# Mutating a minibinder against a Lokiarchaeota Roadblock/LAMTOR2 protein

The starting design was an 87-residue minibinder modelled against a Roadblock/LAMTOR2 domain-containing protein from Candidatus Lokiarchaeota.

Target sequence: MEQIKPYFQVSTEINAINLKIQRILDKYMLGVFIARKGGDILYSKQFQSENTININLMSNFISALSMFGEENIGDIKRIFVEGLNITMNIVSKHDLILTILFRPDMTTDFLDEEIHKGLDMFYEEFSAQIENCRTNQAIYQKFDDKMAILIHSYLVRINAL

Starting binder: MDIEDAFEEELEKFDIRESDLNIEDAFDLLAKLNKKAEAGSVRFVKIKRKDHVSIAGFRLDDETVLLMVYDKDSKTLYVRIFRLKKS

Folding the sequences together gives this model.
Amino acid sequence: MEQIKPYFQVSTEINAINLKIQRILDKYMLGVFIARKGGDILYSKQFQSENTININLMSNFISALSMFGEENIGDIKRIFVEGLNITMNIVSKHDLILTILFRPDMTTDFLDEEIHKGLDMFYEEFSAQIENCRTNQAIYQKFDDKMAILIHSYLVRINAL
Amino acid sequence: MDIEDAFEEELEKFDIRESDLNIEDAFDLLAKLNKKAEAGSVRFVKIKRKDHVSIAGFRLDDETVLLMVYDKDSKTLYVRIFRLKKS
């Protein structure tokens, strides 16, 4: 029987919780990524196995929309692309952009708060590498453990578990 | 102004046909927008403001229009991508 280790390279100690989280991610979430404002992806995860998001194109798309919005419209926290049936929540801090991509029918209560926490945790762990412009994604892959904790904490907070 | 009303108002200005973009095609077209924005060559931006809503439209190429509606209250940008179908 195959071991179920879903989207994160984490300990196998919490398999039942991981399965429940995986079902929620499979239904509602497309992915998460953290990139520099210039578009370089440092960390990313996809949650749906059937439809692969081109993360580099998505990062470039978000950068272009953020630049357009800041210059012409105002501060942008969420981007909804109706033709693609995708909603994106975006937080920018530490010269980084954290983006969560999800289905439009997912609740987003408290999501902005959790994204800010995630971005702070990422910067605290990798500030030296970020400030030295290290872009090799293998450096940041160990963030999987903290991302899994953040997702679990968020799902508990919104009563999804 | 309702977001749907804002899109409908702008769509009347374009000869829009059925959209059938798949995810890969849409991402490629939006990457073209990124290159134009970085080069400072955004082809056309017409920003209308009515109440808490801002509306802008881009023609990405001869067959593709991107419409954007920004809701200032929710800080949400609604994006729709349309393909102009020529017979």
């Amino acid at each position: 029987m195959e071991q179920i280790k879903p989207y994160f390279q984490v300990s196998t100690e919490i398999n039942a919780i991981n399965l429940k989280i995986q079902r929620i991610l499979d239904k509602y979430m497309l992915g998460v990524f953290i990139a520099r404002k210039g578009g370089d992806i440092l960390y990313s995860k996809q949650f749906q196995s059937e439809n692969t998001i081109n993360i580099n194109l998505m990062s470039n798309f978000i950068s272009a929309l953020s630049m357009f919005g800041e210059e012409n419209i105002g501060d942008i926290k969420r981007i909804f692309v109706e033709g693609l049936n995708i909603t994106m929540n975006i937080v920018s801090k530490h010269d980084l952009i954290l983006t969560i991509l999800f289905r439009p029918d997912m609740t987003t209560d408290f999501l902005d708060e959790e994204i800010h926490k995630g971005l702070d945790m990422f910067y605290e762990e990798f500030s030296a590498q970020i400030e030295n412009c290290r872009t090799n994604q293998a450096i940041y892959q160990k963030f999987d453990d903290k991302m899994a904790i953040l997702i679990h904490s968020y799902l508990v907070r919104i009563n999804a578990l | 102004m309702d977001i749907e009303d804002a899109f409908e108002e702008e769509l009347e200005k374009f000869d829009i046909r059925e959209s059938d973009l798949n995810i890969e095609d849409a991402f490629d077209l939006l990457a073209k927008l990124n290159k134009k924005a970085e080069a400072g060559s955004v082809r056309f931006v017409k920003i209308k403001r009515k109440d808490h809503v801002s509306i802008a439209g881009f023609r990405l190429d001869d067959e593709t229009v991107l419409l954007m509606v920004y809701d200032k209250d929710s800080k949400t940008l609604y994006v729709r991508i349309f393909r102009l179908k020529k017979s």

The binder's third strand paired with the target's backbone from Lys77 to Glu82, flanked by salt bridges from binder Lys75 to target Asp75 and from binder Arg80 to target Glu82. Its second helix lay across a mostly hydrophobic target surface including Met58, Phe61 and Leu84.

All structures and binding effects here were computed, and only experiments could confirm them. Each candidate carried binder mutations made on the incumbent, the best design up to that point.

## Candidate 1

Ala37 went to Ile, Glu38 to Lys and Val79 to Ile. The first two had no steady target contact, while Val79 paired with the target strand and touched its Val81.

As far as predicted binding went, the set was beneficial, and it became the incumbent. In a shifted pose, Ile37 reached target Ala64 and Phe68, Lys38 grazed target Ala64 and Met67, and binder Ile79 added contact with the target's own Ile79. The larger aliphatic side chains plausibly buried more hydrophobic surface.

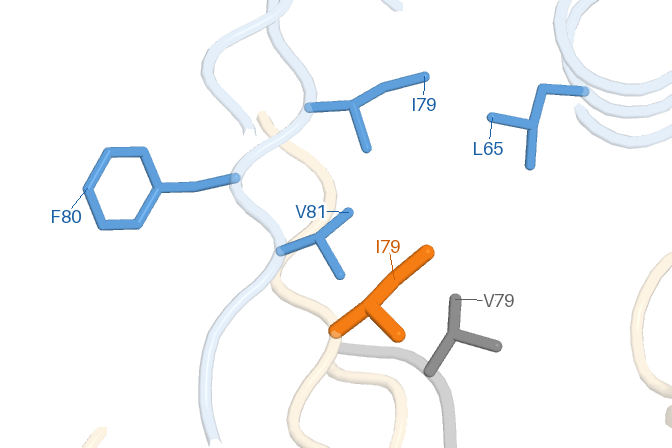
Val79 to Ile (old side chain gray, new orange) with target Leu65, Ile79, Phe80 and Val81 (blue). Dashes in these pictures mark polar contacts in a single prediction; a bond that most other predictions lack is treated as absent in the text.

## Candidate 2

Leu30 went to Tyr, Ile79 to Phe and Arg80 to Ile. Leu30 had touched target Phe61 and Met88, Ile79 target Ile79 and Val81, and Arg80 had a salt bridge to target Glu82.

Modelled binding was severely compromised, and the candidate was dropped. No reliable pose emerged; the two new rings may have crowded sites suited to aliphatic side chains.

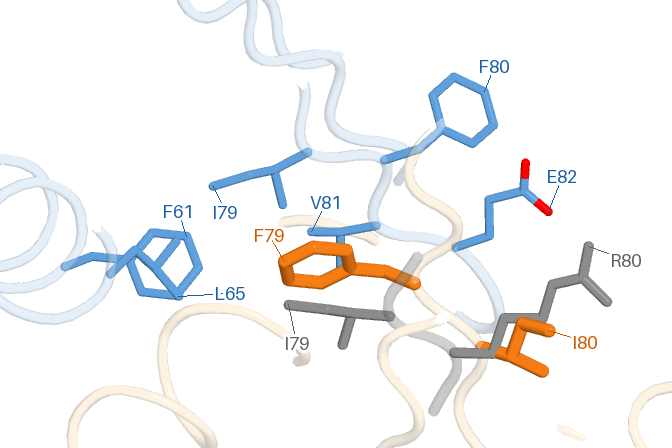
Ile79 to Phe and Arg80 to Ile, with target Phe61, Val81 and Glu82.

## Candidate 3

Glu24 went to Asn, Phe27 to Leu and Ile81 to Asn. Glu24 had no steady contact, Phe27 touched target Ile53, Leu57 and Leu101, and Ile81 met target Glu82 and Leu84.

The binder was predicted to bind worse, so the incumbent stayed. The pose moved, with Asn24 hydrogen-bonding to the target backbone at Thr52 and Asn54, and Leu27 touching target Leu57, Met58 and Phe61. Asn81 lost its contacts, which may have outweighed those gains.

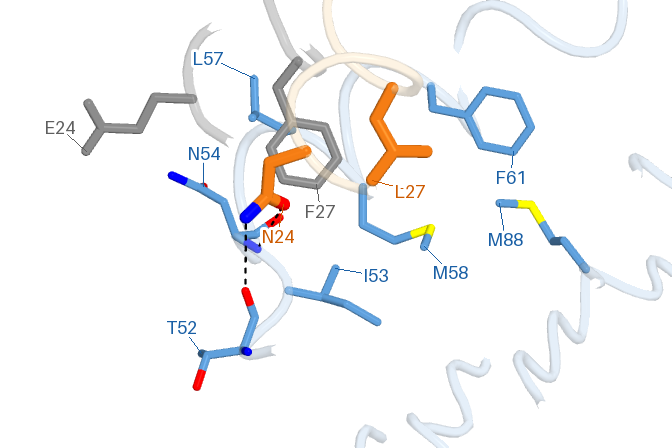
Phe27 to Leu and Glu24 to Asn, with target Thr52, Asn54, Leu57 and Met58.

## Candidate 4

Ala39, a second-helix residue with no steady target contact, went to Glu.

Predicted binding came out stronger than for the incumbent, and Glu39 was kept. It made no steady contact either, so the interface offered no explanation.

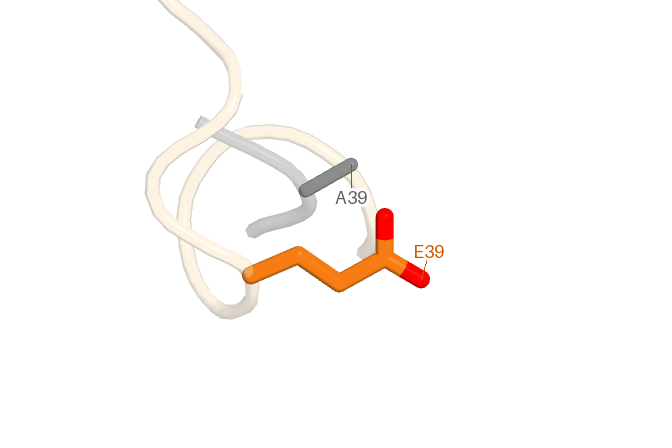
Ala39 to Glu, with no target residue near enough to draw.

## Candidate 5

Ile37 went to Trp, Thr76 to Gln and Ile81 to Phe. Ile37 had rested on target Ala64, Leu65 and Phe68, Thr76 touched target Arg78, and Ile81 brushed target Val81.

This was likely a far poorer binder and was discarded. Gln76 added target Phe80 and Phe81 leaned on target Val81, but Trp37 traded target Ala64 and Leu65 for Glu71 and Asn72. Its ring was perhaps too large for the site.

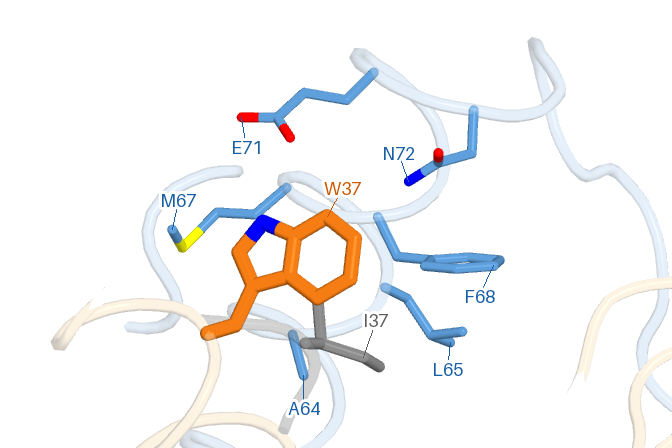
Ile37 to Trp, with target Ala64, Leu65, Phe68, Glu71 and Asn72.

## Candidate 6

Ala26 went to Arg, Ser54 to Asn and Lys75 to Gly. Ala26 had touched target Leu84, Ser54 had no steady contact, and Lys75 paired with the target strand and bridged to its Asp75.

For predicted binding the trio was beneficial, and it was carried forward. Arg26 hydrogen-bonded to the target's Glu82 backbone and lay along its Gly83 and Leu84, while Asn54 grazed target Ile73. Gly75 retained the backbone pairing, suggesting that the salt bridge was expendable.

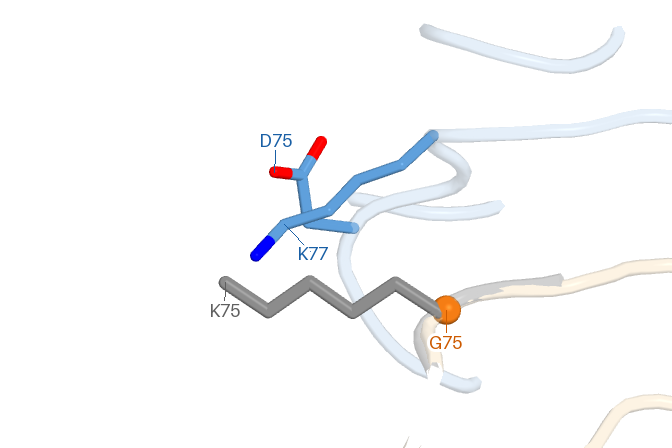
Lys75 to Gly, with target Asp75 and Lys77.

## Candidate 7

Ile23 went to Lys, Leu33 to Phe and Met68 to Leu. Ile23 had skimmed target Gly83 and Leu84, Leu33 touched target Phe61, and Met68 had no steady contact.

Binding was expected to be compromised, and the incumbent remained. Lys23 rested on target Leu84, Phe33 added target Leu65, and Leu68 brushed target Ile73. These contacts did not account for the decline.

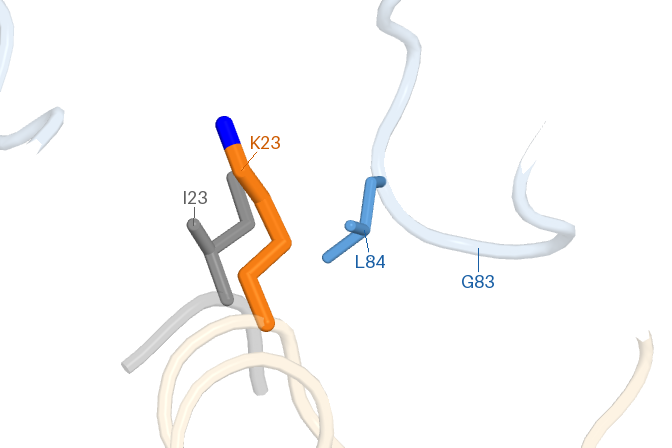
Ile23 to Lys, with target Gly83 and Leu84.

## Candidate 8

Phe27 went to Leu, Arg80 to Lys and Ile81 to Phe. Phe27 had covered target Leu57, Met58 and Leu84, Arg80 bridged to target Glu82, and Ile81 had no steady contact.

The binder was predicted to bind about equally well, and the incumbent was retained. Leu27 kept only target Leu84, Lys80 touched target Glu82 without a salt bridge, and Phe81 made glancing contacts. Neither the ring at 27 nor that bridge seemed indispensable.

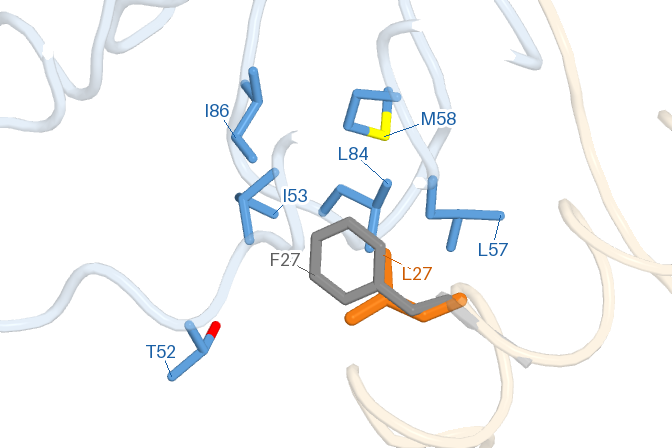
Phe27 to Leu, with target Leu57, Met58 and Leu84.

## Candidate 9

Lys38 went to Met, Tyr70 to Asp and Tyr78 to His. Lys38 had touched target Ala64 and Tyr78 target Phe80. Tyr70 lay along target Ile73 to Ile76, hydrogen-bonding to the Asp75 backbone.

Computed binding came out much weaker, and nothing was kept. Met38 lost contact, Asp70 retained only target Ile73, and His78 just grazed target Phe80. Lost aromatic packing, and a new negative charge near target Asp75, were plausible causes.

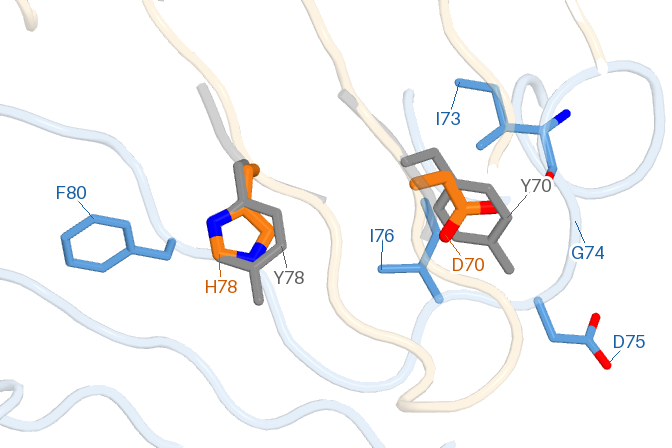
Tyr70 to Asp and Tyr78 to His, with target Ile73, Asp75 and Phe80.

## Candidate 10

Phe27 went to Leu, Ile47 to Leu and Tyr70 to Leu. Phe27 had touched target Leu57, Met58 and Leu84, Ile47 had no steady contact, and Tyr70 held the target's Ile73 to Ile76 stretch.

This was likely on par with the incumbent, which stayed. Leu27 touched target Ile53 and Leu84, and Leu70 only target Ile73 and Gly74. Leu47 reached target Asn72, and binder Arg49 and Asn54 gained hydrogen bonds to the nearby target backbone, possibly offsetting the losses.

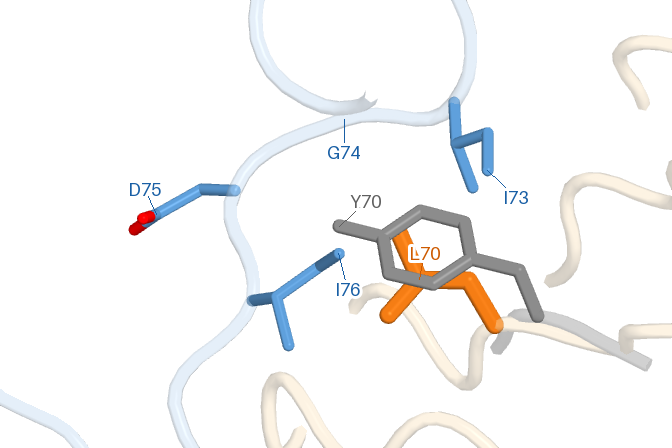
Tyr70 to Leu, with target Ile73, Gly74, Asp75 and Ile76.

## Candidate 11

Leu30 went to Glu, Tyr70 to Asn and Arg80 to Met. Leu30 had sat against target Phe61 and Val81, Tyr70 along target Ile73 to Ile76, and Arg80 against target Glu82.

In terms of predicted binding, the set was strongly detrimental and was rejected. No dependable pose was found. Burying a charge at 30 was probably costly, though three contacts were altered at once.

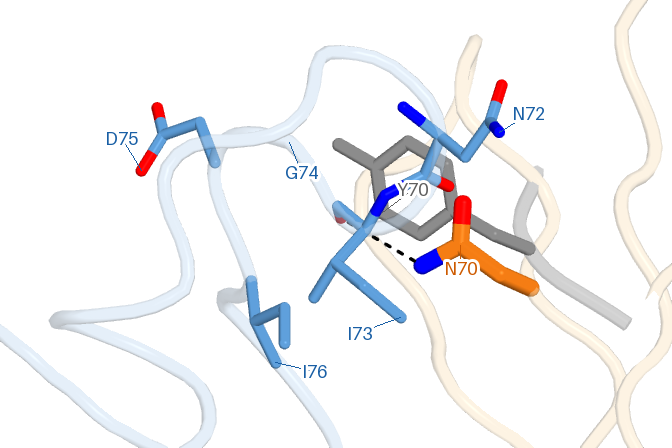
Tyr70 to Asn, with target Asn72 through Ile76.

## Candidate 12

Phe27 went to His, Ala31 to Arg and Ile37 to Tyr. Phe27 had touched target Leu57, Met58 and Leu84, Ala31 target Leu57, and Ile37 target Ala64, Leu65 and Phe68.

Modelled binding was badly compromised, so the incumbent stood. His27 made only faint contacts, Arg31 had no steady partner, and Tyr37 touched just target Ala64 and Met67. These more polar side chains apparently suited the hydrophobic surface poorly.

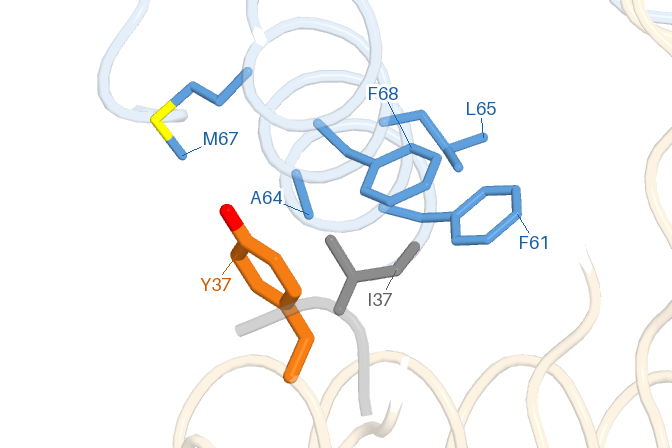
Ile37 to Tyr, with target Ala64, Leu65, Met67 and Phe68.

## Candidate 13

Leu33 went to Asp, Lys38 to Phe and Tyr70 to Phe. Leu33 had touched target Phe61, Lys38 target Ala64, and Tyr70 hydrogen-bonded to the target's Asp75 backbone.

The binder was expected to bind far worse and was set aside. In a shifted pose, Phe38 spread onto target Leu65 and Phe68, but Asp33 lost contact and Arg26 left its site. Phe70 kept its packing but had no hydroxyl to form the hydrogen bond. Any of these losses could have mattered.

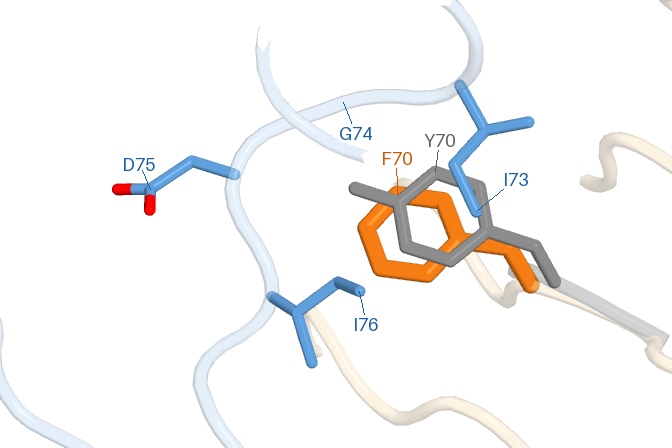
Tyr70 to Phe, with target Ile73, Gly74, Asp75 and Ile76.

## Candidate 14

Ser74 went to Asn, Thr76 to Ser and Ile79 to Gln. Ser74 had brushed target Lys77, Thr76 touched target Arg78, and Ile79 paired with the target strand beside its Val81.

Predicted binding came out far weaker, and the candidate was dropped. The pose was unresolved. Losing two beta-branched residues, which favor strands, may have undermined the pairing.

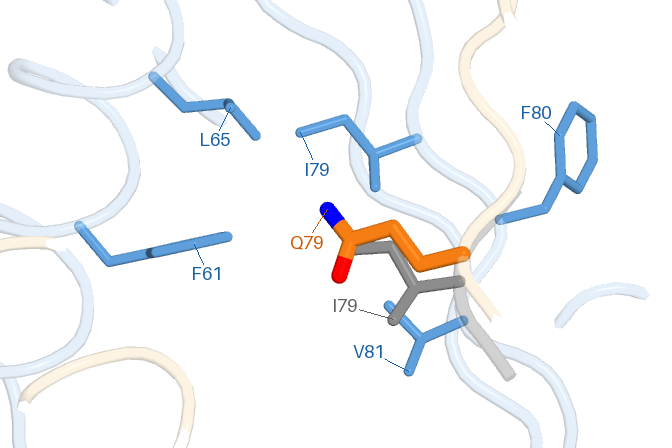
Ile79 to Gln, with target Phe61, Leu65, Ile79 and Val81.

## Candidate 15

Leu30 went to His, Asn34 to Asp and Arg80 to Phe. Leu30 and Asn34 had both touched target Phe61, and Arg80 bridged to target Glu82.

This was likely a much poorer binder and was not kept. No trustworthy pose formed, perhaps because a polar ring and a charge were unsuitable neighbors for target Phe61.

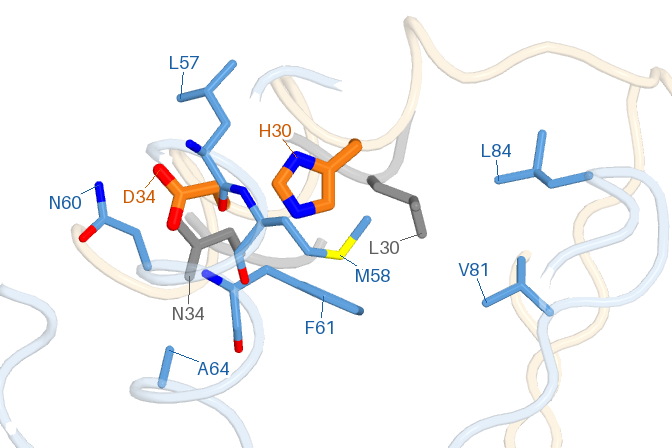
Leu30 to His and Asn34 to Asp, with target Asn60, Phe61 and Val81.

## Candidate 16

Tyr70, which lay along target Ile73 to Ile76 and hydrogen-bonded to the Asp75 backbone, went to Leu on its own.

For predicted binding this was detrimental, and Tyr70 stayed. Leu70 touched only target Ile73, suggesting that the tyrosine's reach and hydroxyl were useful and that the accompanying mutations in candidate 10 had compensated.

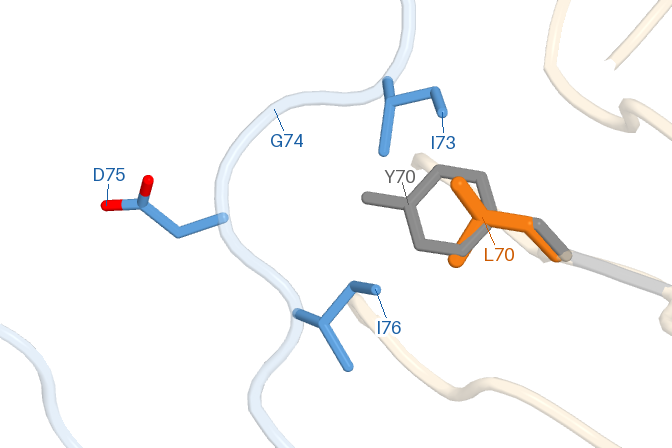
Tyr70 to Leu alone, with target Ile73 through Ile76.

## Candidate 17

Leu30, Leu33 and Lys38 each went to Met. Both leucines had touched target Phe61, Leu30 also target Val81, and Lys38 target Ala64.

Computed binding was heavily compromised, leaving the incumbent in place. Met33 and Met38 kept the same partners, while Met30 exchanged target Val81 for Met58 and Leu84. So modest a rearrangement did not explain the large drop.

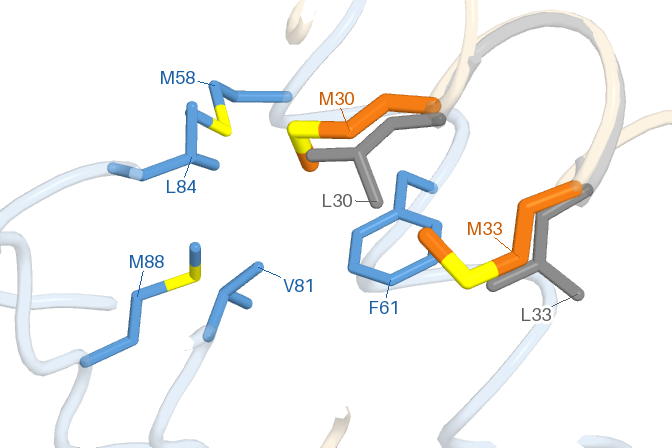
Leu30 to Met and Leu33 to Met, with target Met58, Phe61, Val81 and Leu84.

## Candidate 18

Arg26 went to Tyr, Phe27 to Leu and Ala31 to Val. Arg26 had hydrogen-bonded to the target's Glu82 backbone, and Phe27 and Ala31 had both touched target Leu57.

The binder was predicted to bind much worse and was discarded. The pose shifted: Tyr26 lay on target Val81 and Leu84 without the hydrogen bond, and Leu27 and Val31 met target Phe61. Binder Leu33 and Ile37 lost contacts, suggesting an unfavorable repositioning of the helix.

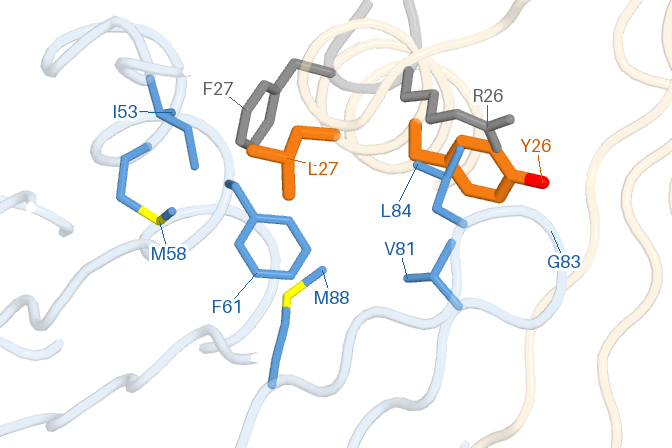
Phe27 to Leu and Arg26 to Tyr, with target Phe61, Val81 and Leu84.

## The final design and what the target favored

Candidate 6 was the best design, with a confidently modelled interface and far better predicted binding than the start. It carried Arg26, Ile37, Lys38, Glu39, Asn54, Gly75 and Ile79, of which only Glu39 had been tested alone.

Final binder: MDIEDAFEEELEKFDIRESDLNIEDRFDLLAKLNKKIKEGSVRFVKIKRKDHVNIAGFRLDDETVLLMVYDKDSGTLYIRIFRLKKS

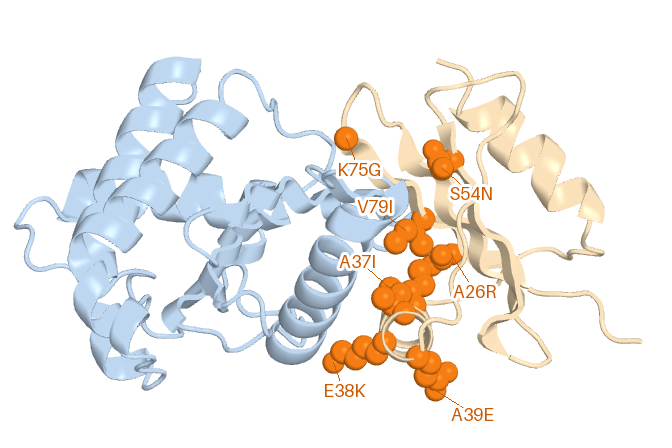
The final complex, with the target pale blue, the binder pale orange and the mutated side chains as orange spheres.

The predictions favored a binder strand, residues 75 to 80, paired with the target's Lys77 to Glu82 backbone, with hydrophobic side chains at Leu77 and Ile79. Beside it, binder Tyr70 supplied both a ring and a hydrogen bond to the target's Ile73 to Ile76 loop, and had the only single-mutation support among the interface residues. Neither starting salt bridge appeared essential.

On the binder helix, the predictions favored Leu30 and Leu33 against target Phe61, Ile37 against target Ala64, Leu65 and Phe68, Phe or sometimes Leu at 27, and Arg26 reaching the target's Glu82 backbone. They argued against polar or charged residues at 27, 30, 33 and 79, large rings at 30, 37 and 79, and shorter side chains at 70. Even Met at 30 appeared in a much weaker predicted binder, though apart from position 70 these warnings rested on combined mutations.